# Reading an antibody interface on a Gordonia WXG100 protein

The binder covers a helical surface where charged side chains surround small, nonpolar patches of alanine, glycine, valine and leucine. This surface belongs to a WXG100 family type VII secretion target from Gordonia, and the binder is an antibody Fv. All structures and outcomes here come from computation, with no affinity measured.

Target sequence: MAGRLVFDLEQIRDGKRRFDSFRSELESATKQVRGEAVRSEVTFRGESGDRFRELTEEWLGVSKELDAALGALSDWLGDVGDGYEKAHKINRSMFGGG

Starting binder: VH: QVQLQQSGPELVRPGVSVKISCKGSGHTSTHFIMHWVRQSHVKSLEWIGVIRQALGTINYNQRFKGKATMTVDKSSSTAYLELARLTSEDSAIYYCSREYYSIFGETSYWGQGTTLTVSS VL: DIMLTQSPLSLPVSLGDQASISCRSSQGLFLSSGYTMLEWYLQKPGQSPKLLIYKVSNRASGVPDRFSGSGSGTDFILKISRVEAEDLGVYYCFQEGFLSSTFGGGTKLEIK

HC and LC mark the binder's heavy and light chains, and all other residues are the target's. Numbering runs sequentially along each chain. Each trial is compared with the working design, the best so far.

## Trial 1

Q: What does HC I103→Y do in CDR-H3?

A: The modelled interface holds level, and isoleucine stays. It lies against target A37, V38, E41, R53 and E57. Tyrosine keeps these neighbours, reaches R34 and hydrogen-bonds to E41, but loses a backbone hydrogen bond to E57. The gains and loss may cancel.

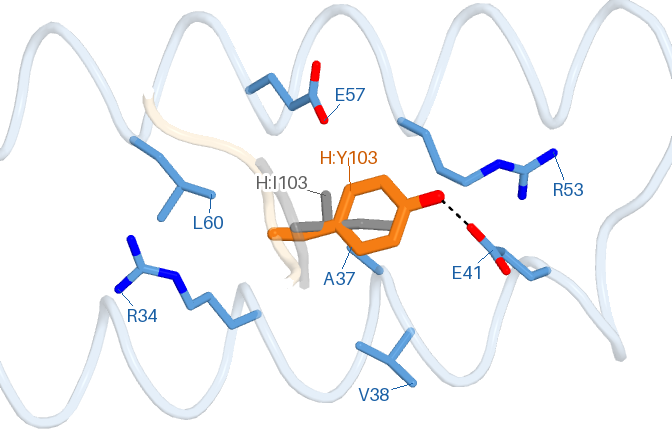
HC I103→Y near target V38, E41 and E57, with the old side chain gray, the new one orange and target residues blue. Here and below, any dashes link polar atoms that lie close in one sampled model; the discussion ignores those that don't recur across predictions.

## Trial 2

Q: How does HC R52→Q + HC L55→Y fare in CDR-H2?

A: The modelled interface deteriorates. The arginine grazes target E65 and the leucine rests against it, while the variant has no reliable pose. Losing positive charge near a glutamate or adding bulk could hurt, but the swaps cannot be separated.

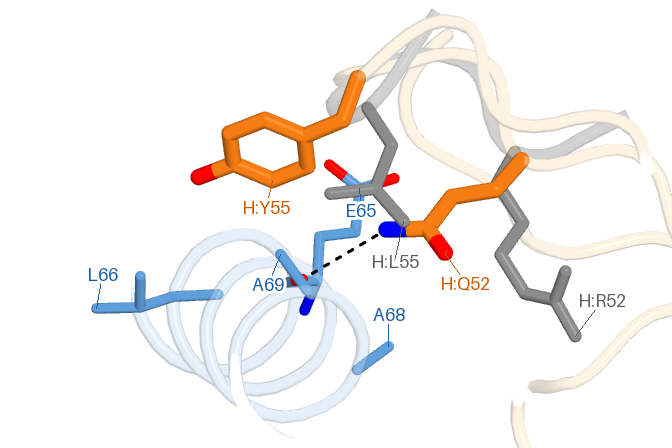
HC R52→Q + HC L55→Y near target E65, L66, A68 and A69.

## Trial 3

Q: What about HC I103→V in CDR-H3?

A: With valine, the modelled interface deteriorates, and its pose is uncertain. Since the larger tyrosine is tolerated, the patch around target A37 and V38 may need a side chain with at least isoleucine's reach.

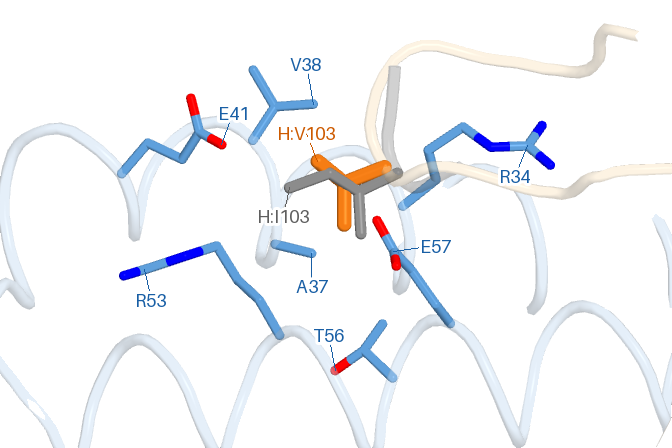
HC I103→V near target A37, V38, E41, R53 and E57.

## Trial 4

Q: What follows from HC T30→S in CDR-H1?

A: The modelled interface is essentially unchanged. Both residues hydrogen-bond to target E58, so threonine's extra methyl group seems to matter little. The working design keeps threonine.

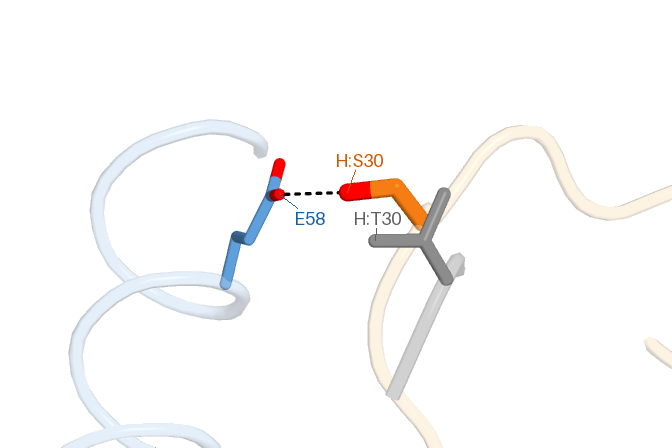
HC T30→S beside target E58.

## Trial 5

Q: What comes of HC F32→Y + LC S33→R + LC Y35→S, in CDR-H1 and CDR-L1?

A: The modelled interface stays about the same, and none is kept. HC F32 and LC S33 only brush the target, and their replacements make no lasting contact. LC position 35 trades packing against target A68 for a hydrogen bond to R23, possibly an even exchange.

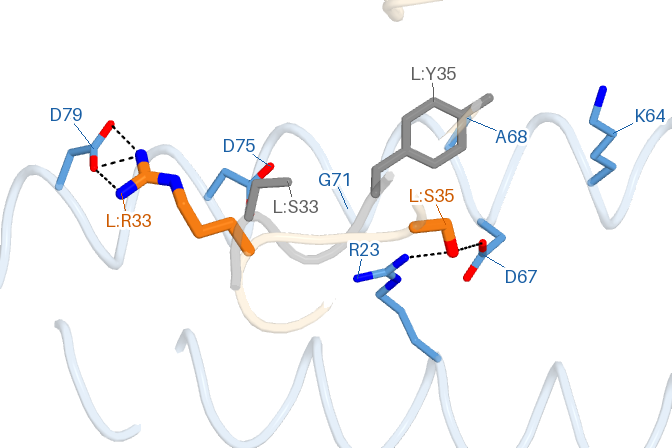
LC S33→R + LC Y35→S near target R23, A68, G71 and D75.

## Trial 6

Q: How does HC L55→N + LC S33→T turn out, in CDR-H2 and CDR-L1?

A: The modelled interface deteriorates, leaving no dependable pose. Beforehand, HC L55 leans on target E65 and LC S33 skims G71 and D75. Both trials replacing this leucine lose ground, hinting that its compact, nonpolar shape helps, though neither tests it alone.

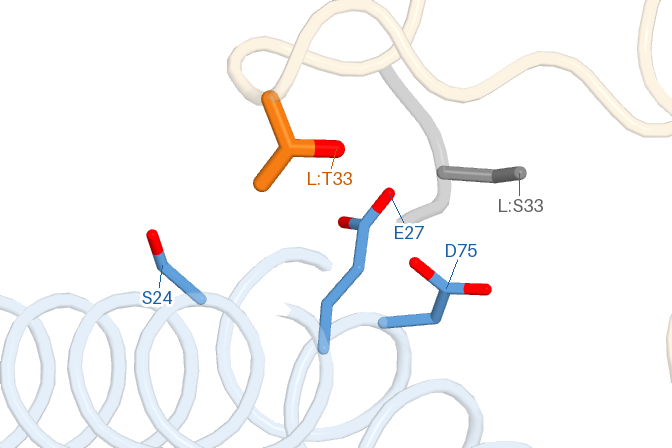
LC S33→T near target S24, E27 and D75, with the variant laid onto the earlier design's pose.

## Trial 7

Q: What happens with LC G34→Y in CDR-L1?

A: Little changes in the modelled interface overall, so glycine stays. It hardly reaches target R23, whereas tyrosine lies against E27, and neighbouring LC Y35 gains contact with D67. The contacts do not explain why this brings no benefit.

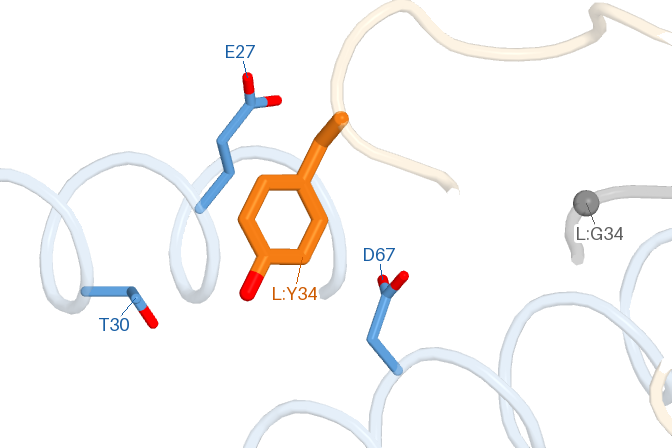
LC G34→Y near target E27, T30 and D67, with the old binder laid onto the new pose.

## Trial 8

Q: What is the effect of HC F104→Y + LC M37→Y, in CDR-H3 and CDR-L1?

A: The modelled interface improves, and both swaps enter the working design. HC Y104 retains phenylalanine's packing against target V38 and E41 and adds a hydrogen bond to E41. LC Y37 extends methionine's contact with K64 to D67 and A68, hydrogen-bonding to D67. Nearby, LC S33 bonds to R23 and LC Y35 meets S24 and E27.

Tyrosine plausibly suits both sites because its ring covers surface while its hydroxyl donates to a carboxylate. The credit belongs to the pair.

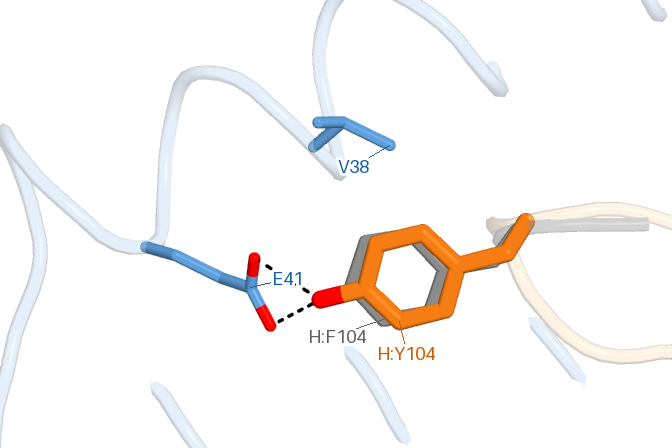
HC F104→Y beside target V38 and E41.

## Trial 9

Q: Where does HC S102→T, in CDR-H3, lead?

A: The modelled interface improves, and threonine is carried forward. Like serine, it only skims target R34, E57 and L60. Elsewhere, HC H31 gains a hydrogen bond to the G61 backbone, while HC A54 meets V62 and bonds through its backbone to E65. The HC Y100 bond to E57, the LC S33 bond to R23 and LC Y35's contact with S24 disappear.

The branched side chain may steady the loop and shift how the antibody sits, an indirect effect.

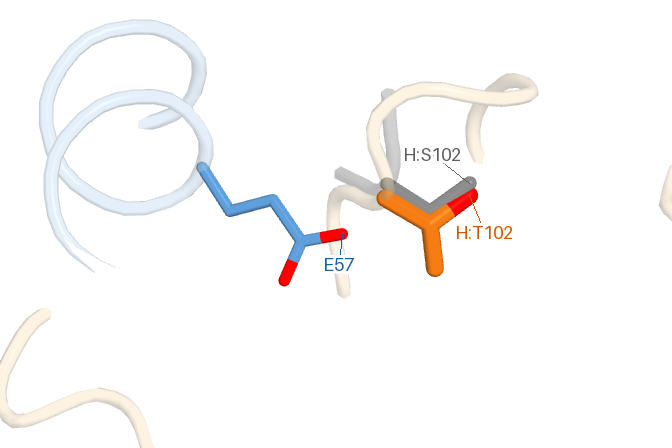
HC S102→T beside target E57.

## Trial 10

Q: What do HC E99→Y + LC F98→Y do in CDR-H3 and CDR-L3?

A: Together they make the modelled interface deteriorate. HC position 99 gives up its salt bridge to target K64, while the LC tyrosine covers A68, A69 and A72 as phenylalanine does. HC T30 and HC H31 lose their bonds to E58 and G61, although LC K55 gains a salt bridge to E27. The lost charge pairing is a likely cause, but is not isolated.

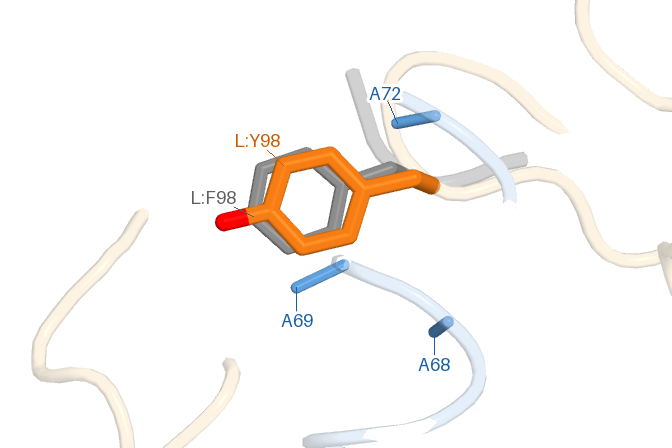
LC F98→Y beside target A68, A69 and A72.

## Trial 11

Q: And HC Y100→R in CDR-H3?

A: The modelled interface deteriorates sharply, with no trustworthy pose. The tyrosine now only grazes target E57, so direct contact cannot explain the drop. Its ring may support the loop, or arginine may be unwelcome near positively charged K64.

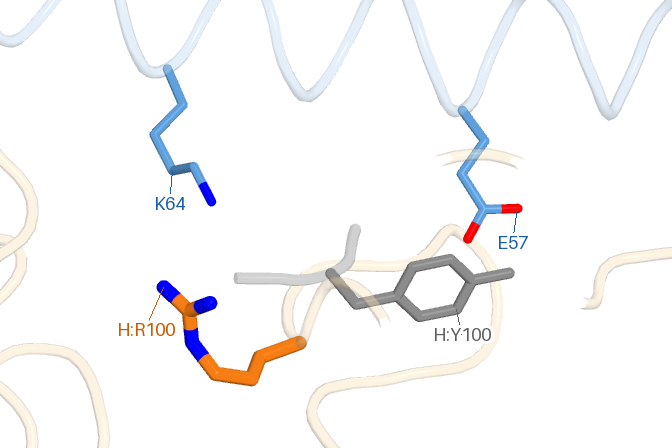
HC Y100→R near target E57 and K64.

## Trial 12

Q: How does HC M34→L + LC L31→S + LC S32→N fare, in CDR-H1 and CDR-L1?

A: Here the modelled interface deteriorates. HC position 34 stays clear of the target. LC position 31 loses its packing against D75, while LC N32 makes a new hydrogen bond to D20. HC E106 gains a salt bridge to K64, but HC R52 and HC A54 let go of E65, and the latter also leaves V62. These CDR-H2 losses may outweigh the gains.

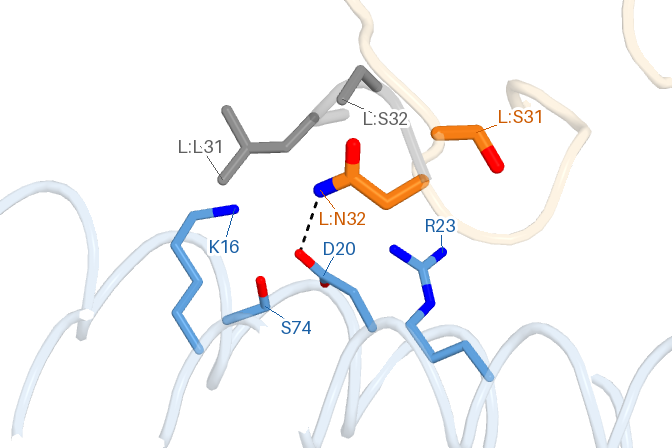
LC L31→S + LC S32→N near target K16, D20 and R23, with the old binder laid onto the new pose.

## Trial 13

Q: What results from HC H31→N + LC Y37→D, in CDR-H1 and CDR-L1?

A: The modelled interface deteriorates markedly. Histidine hydrogen-bonds to target E58, G61 and E65, whereas asparagine retains only contact with V62. Aspartate forms a salt bridge to K64 but lacks tyrosine's bond to D67 and its packing. LC E96 loses its own bridge to K64, and HC A54 and HC L55 lose their backbone bonds to E65. A new charge pair seems poor compensation for removing both rings.

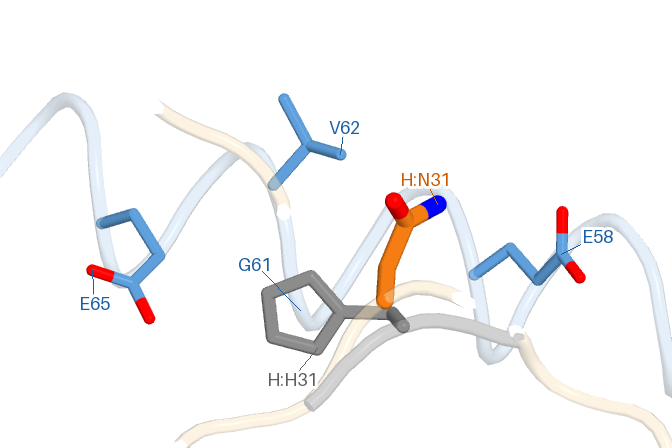
HC H31→N near target E58, G61, V62 and E65.

## Trial 14

Q: What about HC E99→Y + LC S33→D, in CDR-H3 and CDR-L1?

A: The modelled interface deteriorates by a wide margin. LC position 33 exchanges contact with target D20 for a salt bridge to R23, and HC R52 gains one to E65. However, HC position 99 again loses K64, which now has the like charge of LC K55 nearby, and CDR-H1 loses contacts with E58, G61 and V62. The repeat strengthens the case for HC E99 without isolating it.

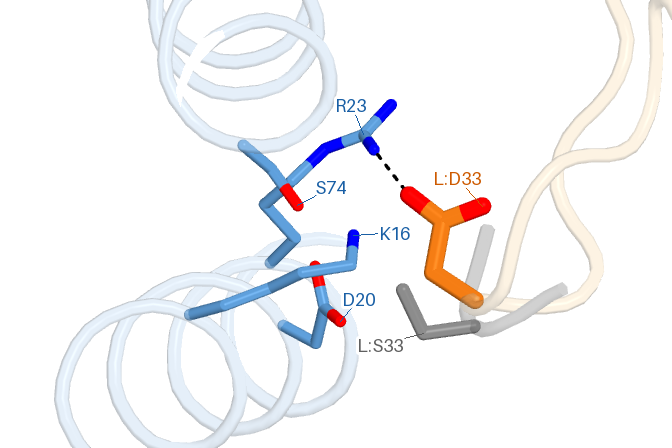
LC S33→D near target K16, D20 and R23.

## Trial 15

Q: What follows HC F32→I + LC Y35→L, in CDR-H1 and CDR-L1?

A: The modelled interface deteriorates, though both positions keep their respective neighbours, target E65 and E27. Adjacent HC H31 loses its bonds to G61 and E65. Since tyrosine at HC position 32 is tolerated in trial 5, a ring there may help position the histidine, but the LC swap could also contribute.

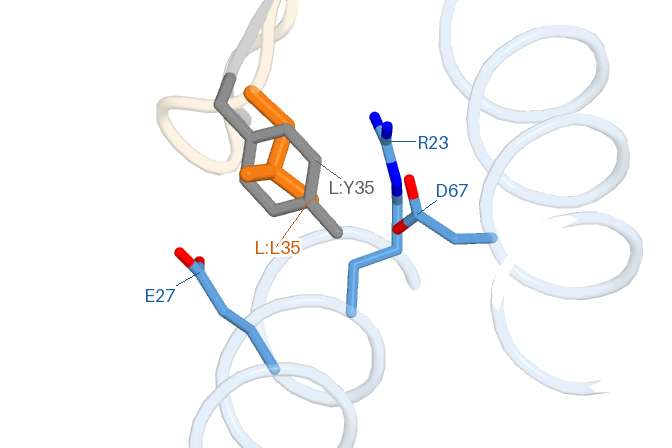
LC Y35→L near target R23, E27 and D67.

## Trial 16

Q: How does LC L31→F + LC S33→I play out in CDR-L1?

A: Under this pair, the modelled interface deteriorates. The positions still touch target D75 and D20 respectively, and HC E106 gains a salt bridge to K64. Yet HC A54 and HC L55 lose their backbone bonds to E65. Added bulk at this edge may tilt CDR-H2 away.

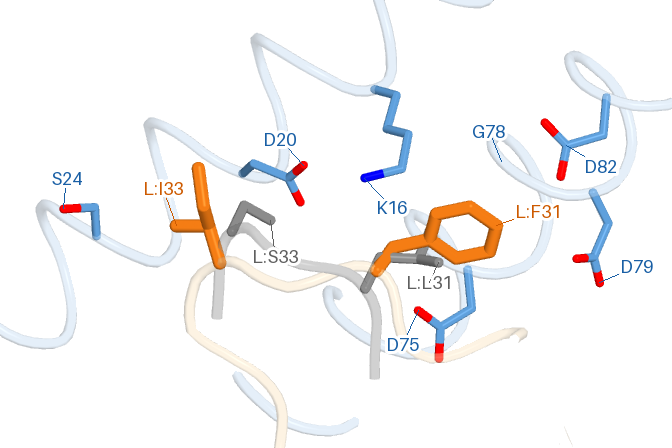
LC L31→F + LC S33→I near target K16, D20, D75 and D79.

## Trial 17

Q: What comes of HC R52→Y + HC Y101→F + LC S33→G, in CDR-H2, CDR-H3 and CDR-L1?

A: The modelled interface improves, and all three join the working design. HC Y52 rests on target E65 as arginine does, and HC Q53 gains a backbone bond to that glutamate. HC F101 gives up tyrosine's hydrogen bond to K64 but adds L60 to its contacts with G61 and K64. LC G33 trades contact with D20 for a hydrogen bond between its backbone and that of S24.

Phenylalanine may suit the nonpolar patch, and glycine may allow a closer approach. Their separate contributions are unknown.

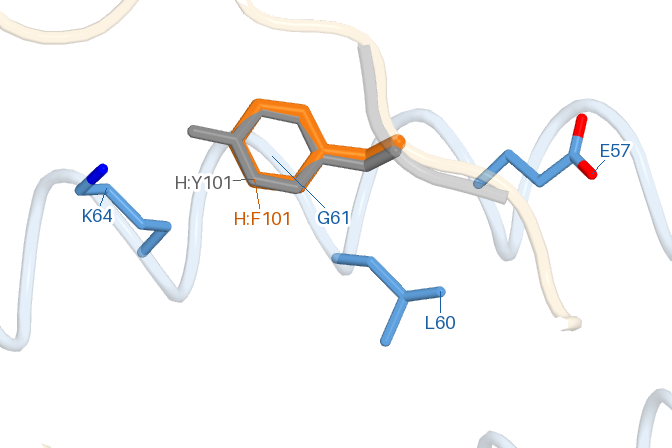
HC Y101→F near target E57, L60, G61 and K64.

## Trial 18

Q: What is the effect of HC H31→K + HC A54→S + HC Y104→F, across the heavy-chain loops?

A: The modelled interface deteriorates, so none is kept. Lysine only brushes target E58 and V62, losing histidine's bonds to G61 and E65. Serine adds a bond to E65, while phenylalanine drops the one to E41. HC T30 also loses its bond to E58. As in trial 13, histidine's combination of shape and hydrogen bonding looks hard to replace, though other swaps share the outcome.

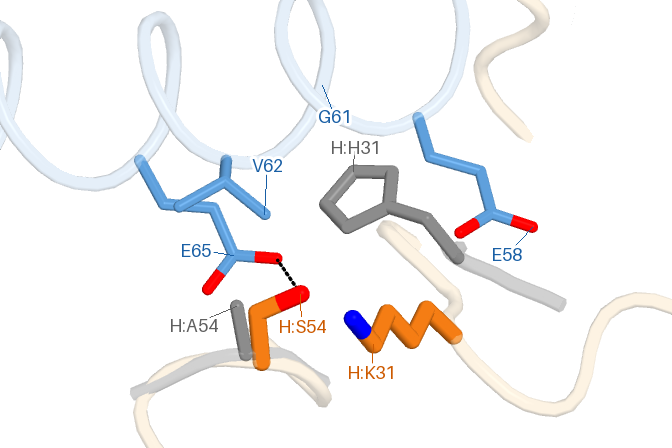
HC H31→K + HC A54→S near target E58, G61, V62 and E65.

## The resulting design

The best design comes from trial 17 and carries HC R52→Y + HC Y101→F + HC S102→T + HC F104→Y + LC S33→G + LC M37→Y. Its modelled interface improves greatly on the starting one and is confidently predicted.

Final binder: VH: QVQLQQSGPELVRPGVSVKISCKGSGHTSTHFIMHWVRQSHVKSLEWIGVIYQALGTINYNQRFKGKATMTVDKSSSTAYLELARLTSEDSAIYYCSREYFTIYGETSYWGQGTTLTVSS VL: DIMLTQSPLSLPVSLGDQASISCRSSQGLFLSGGYTYLEWYLQKPGQSPKLLIYKVSNRASGVPDRFSGSGSGTDFILKISRVEAEDLGVYYCFQEGFLSSTFGGGTKLEIK

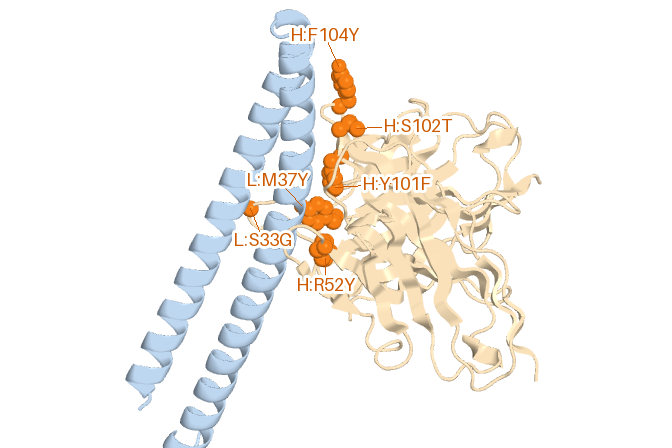
The final complex, with the target pale blue, the binder pale orange and side chains that differ from the start as orange spheres.

## What does this target want from a binder?

The predictions favor a hold centred on target K64 and E65. K64 pairs with acidic HC E99 and LC E96. E65 takes hydrogen bonds from HC H31 and the CDR-H2 backbone, with HC I33, HC Y52 and HC L55 alongside. A small hydroxyl residue at HC position 30 serves for E58.

Around this centre, they favor nonpolar side chains: HC F101 over L60 and G61, HC I103 over A37 and V38, and LC F98 over A68, A69 and A72. Tyrosines at HC 104 and LC 37 combine packing with bonds to E41 and D67. Threonine at HC 102 appears to help indirectly, and glycine fits at LC 33.

The single swaps to avoid are HC I103→V and HC Y100→R. Combined swaps also argue, less directly, against replacing HC H31, HC L55 or HC E99. New peripheral contacts, even salt bridges, do not pay off in these models when the heavy chain's hold on the central helix loosens.